Reading a minibinder's interface with a DUF1289 protein

The binder covers a mostly helical surface, edged by loops, on a DUF1289 domain-containing protein from Gammaproteobacteria. Leucine and alanine side chains lie there among acidic glutamates and basic lysines and arginine. Every structure and binding outcome here is a model's prediction, with none measured in the laboratory.

Target sequence, possibly one domain of the full protein: MSRLLSTPCIGICSSGMGDDVCRGCKRFAYEVIDWNAYTEQERQLIKERLDNFLIKIITLKLQLVDLKRLMFMLNEEHIAFVQAQSPYLWIYDLLKVRSRQEIDPQTWGFRVHQDHQHLSIQSLHESIEEEFFELSKAHYERYIAPGAVN

Starting binder, a helical protein of 91 residues: NNFDEDERRRIYRELREYEREYLRRRDNPDSPRARRGFLLLLLYDLIDDGLLDDEDEQREVYRRIMRGDLDDADEYDRFIRRLFRELLRRQ

Folding the sequences together gives this model.
């Protein structure tokens, strides 16, 4: 999950044309612009916000069933993960990295909830990305944007 | 419960003002996608505020949002009213 901590979005994810949120990293546009000027504490707060959004979205779509199985498969497939992070973030990275492949959730130690079981891995990942973008955008609109209403 | 009738009416008004502002900023405000997006944001707000802290209940509300007939405006309005009443009943 270190991608959000160590690297700003590349120009494809730029929101300079009026987007308030980067579609790639889901940071607010001003956060992408200001990233290199932030302290490590400020970057960590941004990471925690984004991780919390992701965990909420992912836990509503799938359930971790077997942590040992997930860790085993990540190691066998050479997919790096940070043990201190939520396993749901490891699953997010898995779906992103393997989005164009067939993954059997049971083999990887998780179960997709019934409402999403008909989706390919790519479609499941795209669903997560769409909700992540919309949640970040709505958070910006509600709490950050000039004239935000509360 | 923790809410009297005047407070419930105020909360519902604020909810519908928030909904109106959210939908106004969407490309297709009357679409099922826009309506579902608002309902998911409401769900996430309720989880963050601690008003819906049971994971099974969170998942049940999520399932109803994803399965809801949000294409028709009257069905959407009935859906949001029912959801609001149920959430306040749990308080």
């Amino acid at each position: 999950m270190s991608r959000l901590l160590s690297t700003p979005c590349i120009g494809i994810c730029s929101s300079g044309m009026g987007d308030d949120v980067c579609r790639g990293c889901k940071r607010f546009a001003y956060e992408v612009i200001d990233w290199n000027a932030y302290t490590e504490q400020e970057r960590q707060l941004i990471k925690e916000r984004l991780d919390n959004f992701l965990i909420k979205i992912i836990t509503l779509k799938l359930q971790l069933v077997d942590l040992k199985r997930l860790m085993f498969m990540l190691n066998e497939e050479h997919i790096a993960f940070v043990q201190a992070q939520s396993p749901y973030l490891w699953i997010y990275d898995l779906l992103k990295v393997r989005s164009r492949q067939e993954i059997d959730p049971q083999t990887w130690g998780f179960r997709v909830h019934q409402d999403h079981q008909h989706l390919s891995i790519q479609s499941l990942h795209e669903s997560i990305e769409e909700e992540f973008f919309e949640l970040s955008k709505a958070h910006y609109e509600r709490y950050i944007a000039p004239g935000a209403v509360n | 419960n923790n809410f009297d009738e005047d407070e419930r009416r105020r909360i519902y008004r604020e909810l519908r003002e928030y909904e109106r502002e959210y939908l106004r900023r969407r490309d297709n405000p009357d679409s099922p996608r826009a309506r579902r997006g608002f309902l998911l944001l409401l769900l996430y707000d309720l989880i963050d505020d601690g008003l819906l802290d049971d994971e099974d209940e969170q998942r049940e509300v999520y399932r109803r949002i994803m399965r809801g007939d949000l294409d028709d405006a009257d069905e959407y309005d009935r859906f949001i009213r029912r959801l609001f009443r149920e959430l306040l009943r749990r308080q």

At the start, the binder's second helix lays Leu40, Leu41 and Tyr44 on the target, its third reaches the loop holding target His113 to His116, and its first lies beside target Glu141 and Arg142. All substitutions are in the binder, and each mutant is built from and compared with the best design so far.

1. Q: Is Leu41→Arg/Arg59→Gln/Tyr62→Glu favourable or unfavourable for binding? A: Strongly unfavourable, by prediction, so the starting design stays. In that design, Leu41 rests on target Ala138, Arg59 packs and hydrogen-bonds with target His113, and Tyr62 packs on target Leu60 and His116 while hydrogen-bonding to Lys61 and His116. The mutant cannot be placed reliably on the target. Putting charges where a leucine and an aromatic ring packed is plausibly costly, but the three substitutions cannot be separated.

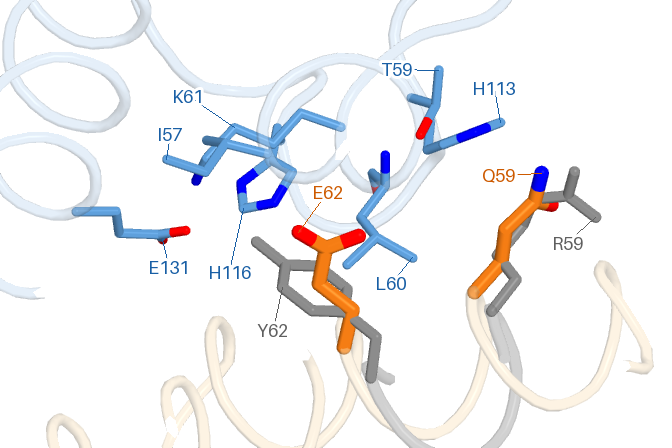
Tyr62→Glu and Arg59→Gln, laid onto the earlier design's pose near target Leu60, Lys61, His113 and His116, with old side chains gray, new ones orange and target residues blue. These views use one predicted model apiece and draw its polar contacts as dashes; the description keeps to bonds found in a majority of the models.

2. Q: Does Tyr22→Phe/Arg33→Glu/Glu60→Arg cost us anything in binding? A: Yes, predicted binding falls, and the mutant is set aside. Tyr22, in the first helix, grazes target Glu134, Ala138 and Glu141, and Arg33, in the second, forms a salt bridge with target Glu130. Neither replacement holds a lasting contact, and binder position 60 has none before or after. The lost hydroxyl or the lost charge pair could be responsible.

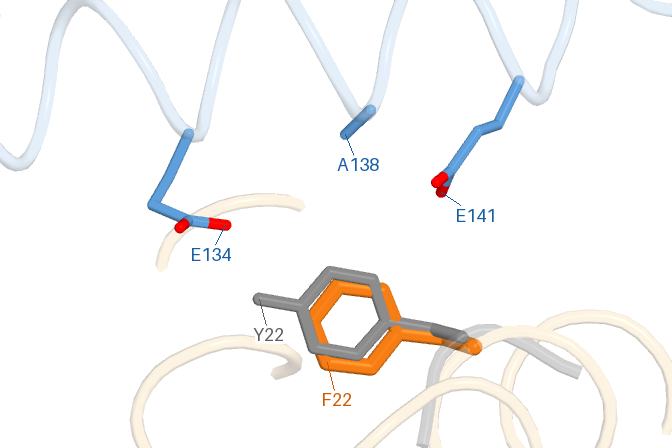
Tyr22→Phe with target Glu134, Ala138 and Glu141.

3. Q: Would you keep the Glu5→Asp/Asp27→Ser/Arg33→Glu mutant or drop it? A: Drop it; binding is expected to suffer. Glu5 and Asp27, in the first helix, have no stable contact to lose, while Arg33→Glu again removes the positive partner of target Glu130. The model finds no dependable placement for this mutant. The charge reversal is a suspect, but it has not been tested alone.

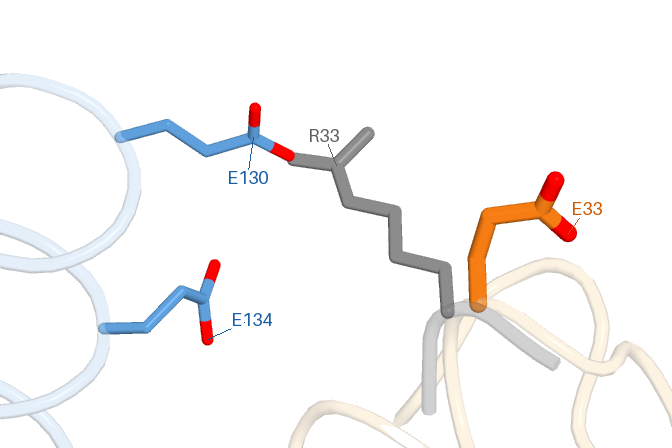
Arg33→Glu with target Glu130 and Glu134.

4. Q: Is Tyr62→Trp favourable or unfavourable for binding? A: The prediction is very unfavourable, and Tyr62 stays. This single substitution in the third helix leaves the binding position uncertain. Tyrosine both packs and hydrogen-bonds among target Leu60, Lys61 and His116. Tryptophan is also aromatic, but it is bulkier and lacks the hydroxyl, so the site probably needs tyrosine's particular shape and polar tip.

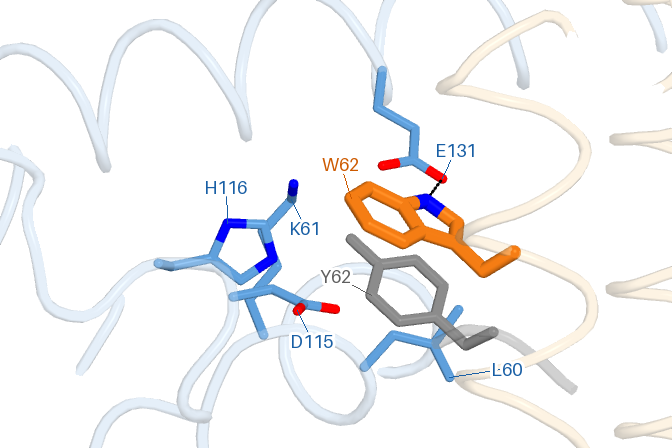
Tyr62→Trp with target Leu60, Lys61, His116 and Glu131.

5. Q: Does Tyr44→Trp cost us any binding? A: No, it gains predicted binding and becomes the best design so far. Tyr44 packs on target Leu60 and Leu135 and hydrogen-bonds to Glu131. Trp44 gives up that bond and packs on target Ile57, Glu131 and Leu135. This suggests that nonpolar packing matters more here than the hydroxyl does.

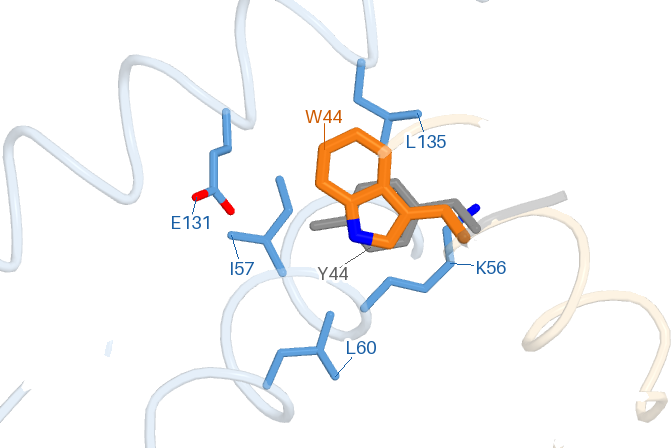
Tyr44→Trp with target Ile57, Leu60, Glu131 and Leu135.

6. Q: Would you keep Arg33→Glu/Trp44→Val/Met66→Leu or drop it? A: Keep it; modelled binding improves, and all three substitutions carry forward. Val44 still packs on target Leu135 and trades Ile57 and Glu131 for Lys56. Glu33 gives up the salt bridge to target Glu130 and only brushes Glu134. Leu66, in the third helix, lightly touches target His116 as well as the Glu131 that methionine grazed. Elsewhere, binder Arg36 gains a salt bridge with target Glu134, and binder Leu41 gains packing on target His139 and Arg142. Binder Tyr22 and Arg26 lose their bonds to target Glu134, and binder Asp48 stops packing on target Lys56. The smaller valine may let the helix settle differently, though no substitution can be credited alone. Arg33→Glu, present in two earlier losses, is evidently tolerable in this setting.

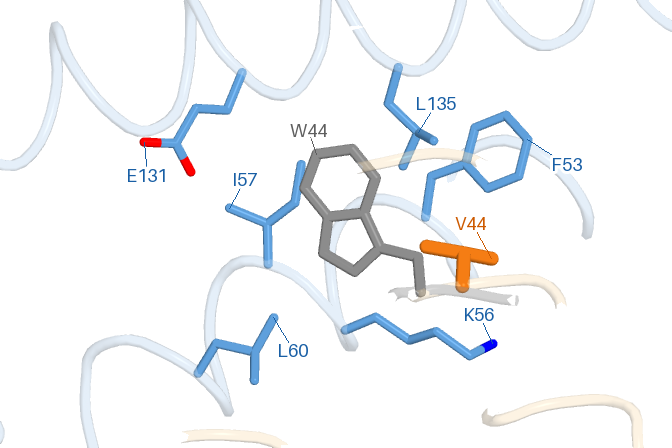
Trp44→Val with target Phe53, Lys56, Ile57 and Leu135.

7. Q: Is Glu33→Gln/Val44→Leu/Arg63→Ala favourable or unfavourable? A: Heavily unfavourable for computed binding, and it is discarded. Glu33 has only its light touch on target Glu134, but Val44 sits against target Lys56 and Leu135, and Arg63 packs and forms a salt bridge with target Asp115. No reliable complex emerges for the mutant. Alanine cannot replace that charge pair, which may explain the loss. Leucine may also fit poorly, although size alone is a weak argument where tryptophan was accepted.

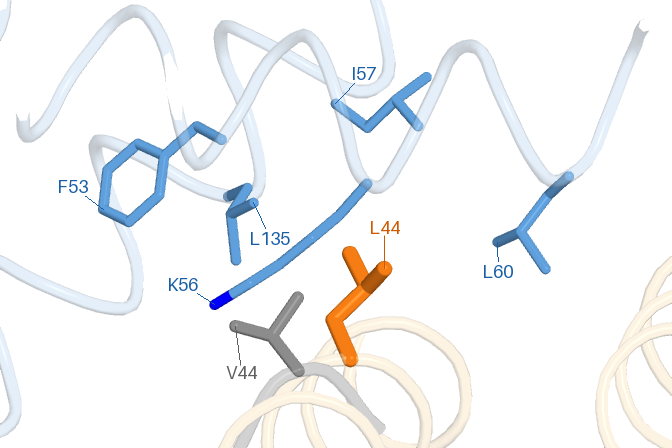
Val44→Leu with target Phe53, Lys56, Leu60 and Leu135.

8. Q: Does Asp27→Glu cost us anything? A: Yes, some binding is predicted to be lost, so Asp27 stays. The substitution lengthens a first-helix side chain by one carbon and keeps its charge. Neither residue holds a contact with the target, so the contacts do not explain the result.

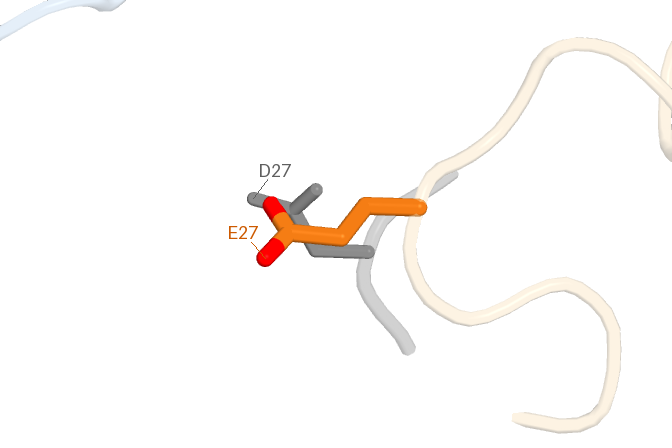
Asp27→Glu, with no target residue close enough to be drawn.

9. Q: Would you keep the Leu66→Ala mutant or drop it? A: Drop it; predicted binding suffers badly. Leu66 only skims target His116 and Glu131, and alanine holds neither contact. Binder Arg36 gains a salt bridge with target Glu131 and binder Leu40 gains packing on target Leu135, but these do not compensate. Such a large loss from so light a contact suggests that leucine fills space that supports the binder's own helices or the edge of the interface.

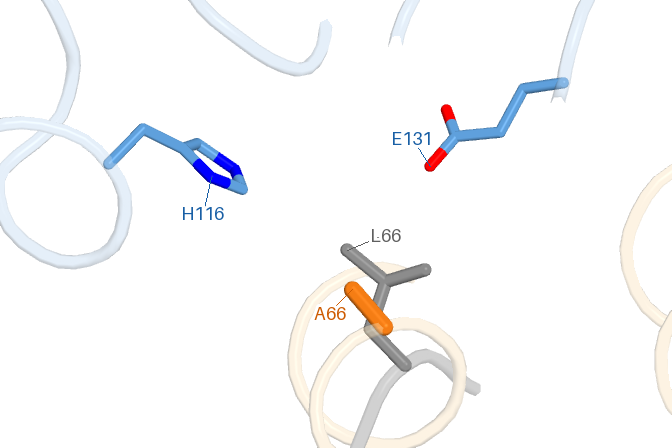
Leu66→Ala with target His116 and Glu131.

10. Q: Is Arg25→Tyr/Gly37→Leu/Leu41→Glu favourable or unfavourable? A: Markedly unfavourable in the model, and nothing carries forward. In the best design so far, Arg25 hydrogen-bonds to the backbone of target Gly147, Gly37 lies just against target Glu134 and Ala138, and Leu41 packs among target Leu135, Ala138, His139 and Arg142. The mutant has no trustworthy binding position. Glutamate at 41 would probably bury a charge, and leucine at 37 may crowd the target helix, but neither effect is isolated.

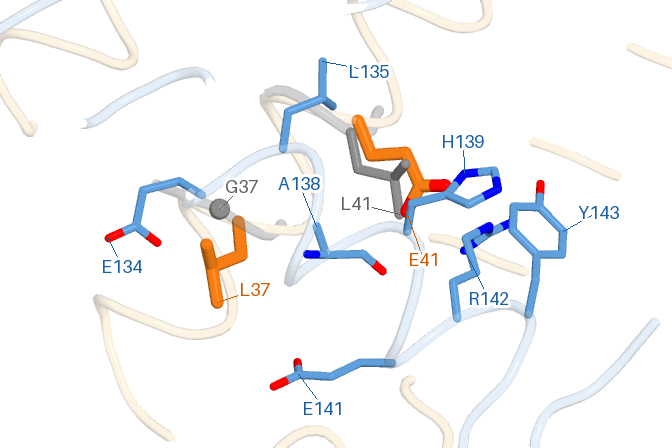
Leu41→Glu and Gly37→Leu with target Glu134, Leu135, Ala138, His139 and Arg142.

11. Q: Does Arg25→Glu cost us binding to the target? A: No, binding is predicted to rise, and this is now the best design so far. The first helix loses its hydrogen bond to the backbone of target Gly147, and Glu25 makes no lasting contact in its place. That bond appears dispensable, but the contacts give no reason for the gain.

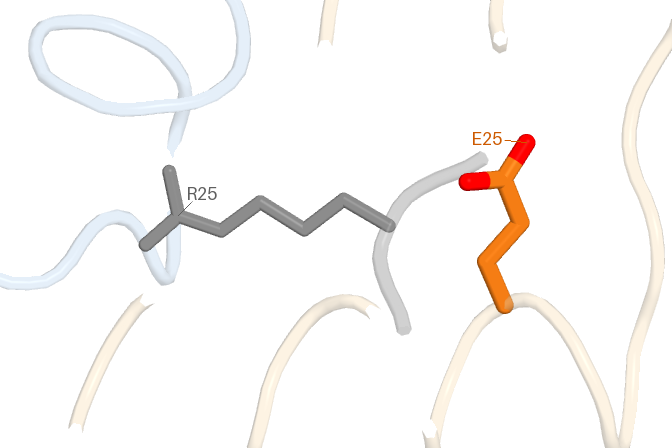
Arg25→Glu, with the old binder laid onto the new pose and no target residue near enough to be drawn.

12. Q: Would you keep Asp30→Gly/Leu87→Val/Leu88→Glu or drop it? A: Keep it; computed binding improves, and all three substitutions carry forward. Position 30 is in a loop, positions 87 and 88 are in the fourth helix, and none holds a target contact before or after. Glycine might ease the turn and glutamate might suit an exposed surface, but these are guesses about the binder's own fold.

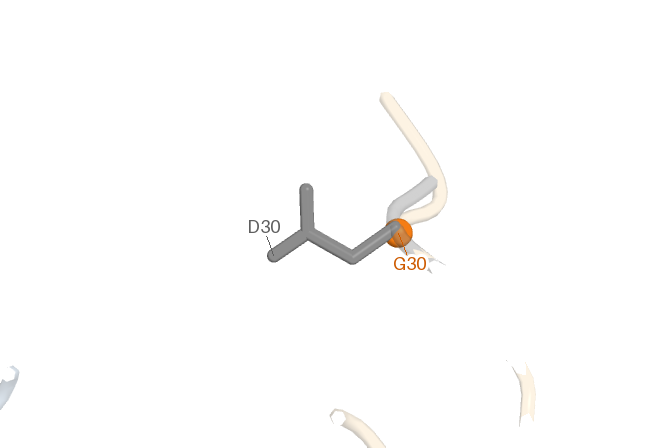
Asp30→Gly, with no target residue within drawing range.

13. Q: Is Glu21→Phe/Phe38→Tyr/Asp48→Glu favourable or unfavourable? A: Sharply unfavourable for predicted binding, so it is set aside. Glu21 forms a salt bridge with target Arg142 and packs on both Arg142 and Val149, whereas Phe21 keeps no stable contact. Binder Tyr18 also loses its packing on that arginine. Asp48 pairs with target Lys56, which the longer Glu48 only grazes. Tyr38 packs more firmly on target Ala138 than phenylalanine did, but the loss of two salt bridges probably outweighs this.

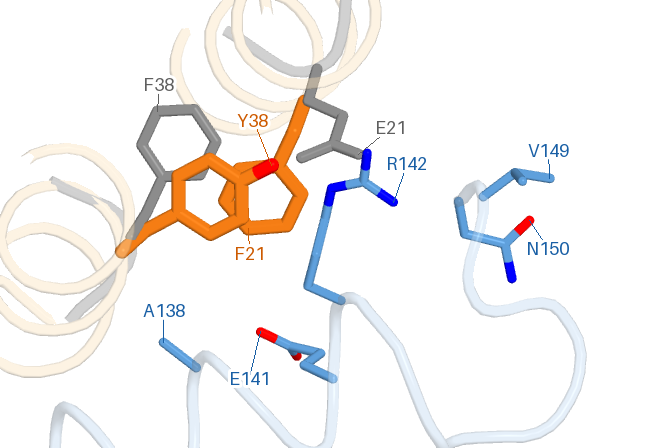
Glu21→Phe and Phe38→Tyr with target Ala138, Arg142 and Val149.

14. Q: Does Leu40→Val/Asp45→Glu/Leu66→Pro cost us anything? A: Yes, a great deal of predicted binding, and the mutant is rejected. Leu40 packs on target Glu131, Asp45 hydrogen-bonds to target Tyr143, and Leu66 skims target His116 and Glu131. The model cannot settle on a position for the mutant. Proline tends to disrupt helices, and position 66 has already proved sensitive, but the altered reach at 40 and 45 may contribute too.

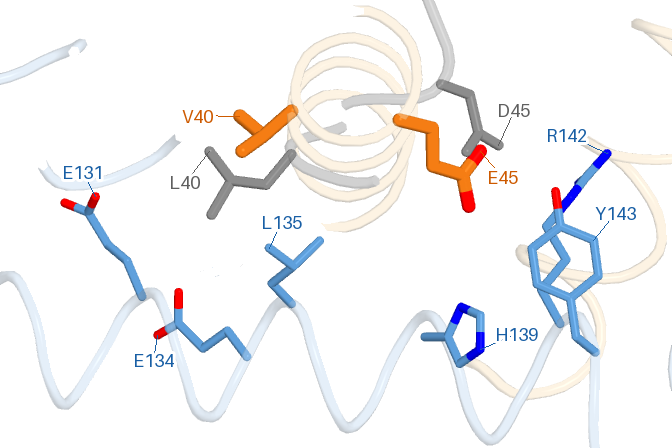
Asp45→Glu and Leu40→Val, laid onto the earlier design's pose near target Glu131, Leu135, Arg142 and Tyr143.

15. Q: Would you keep Tyr18→Glu/Phe38→Asp/Leu66→Ser or drop it? A: Drop it; binding is expected to weaken. Glu18 replaces tyrosine's packing on target Arg142 with a salt bridge, but binder Glu21 loses its own bridge to that arginine and its packing on target Val149. Asp38 grazes target Ala138, as phenylalanine did, and Ser66 loses leucine's light contacts. The new charge pair seems only to replace an old one, while position 66 again loses nonpolar bulk.

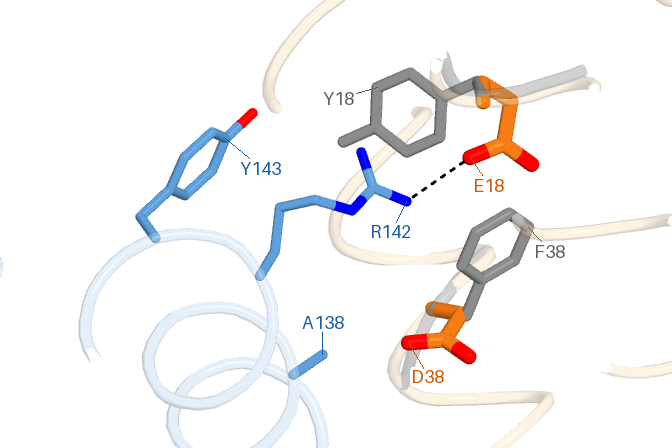
Tyr18→Glu and Phe38→Asp with target Ala138, Arg142 and Tyr143.

The best design overall is mutant 12, which is predicted to bind far better than the start, with a confidently modelled interface. It carries Arg25→Glu/Asp30→Gly/Arg33→Glu/Tyr44→Val/Met66→Leu/Leu87→Val/Leu88→Glu.

Final binder: NNFDEDERRRIYRELREYEREYLRERDNPGSPEARRGFLLLLLVDLIDDGLLDDEDEQREVYRRILRGDLDDADEYDRFIRRLFREVERRQ

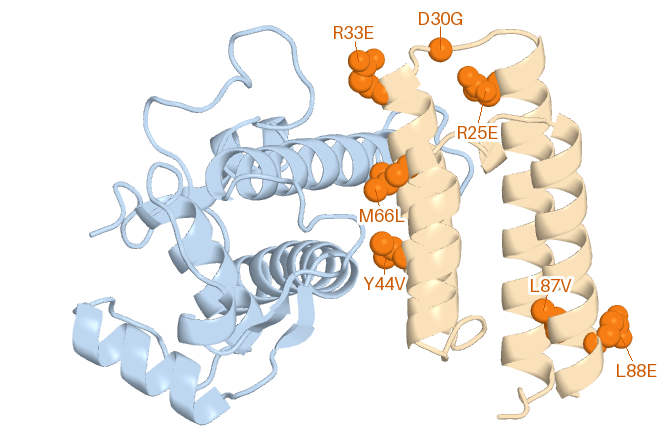
The whole final complex, with the target pale blue, the binder pale orange and side chains that differ from the start as orange spheres.

What does this target want from a binder? The predictions favor a nonpolar centre on the second helix. Binder Leu41 sits among target Leu135, Ala138, His139, Arg142 and Tyr143, and Val44 meets target Phe53, Lys56 and Leu135, with binder Leu40, Leu43 and Ile47 packing alongside. On the third helix, they favor Tyr62, which in the final design packs on target Leu60 and hydrogen-bonds to Lys61 and Glu131, and a leucine at 66. Binder Arg59 adds packing on target Leu60 and His113.

Around this centre, the favored design pairs opposite charges. Binder Glu17 and Glu21 meet target Arg142, on which binder Tyr18 also packs. Binder Asp48 meets target Lys56, binder Arg36 meets target Glu130 and Glu134, and binder Arg63 meets target Asp115. Binder Asp45 adds a hydrogen bond to target Tyr143.

The clearest things to avoid, each predicted to be very costly on its own, are tryptophan at 62 and alanine at 66. Glutamate at 27 also lowers predicted binding, for no visible reason. Charged residues at 41, proline or serine at 66, and the removal of salt bridges at 21, 48 or 63 look risky too, though that evidence comes only from combined substitutions.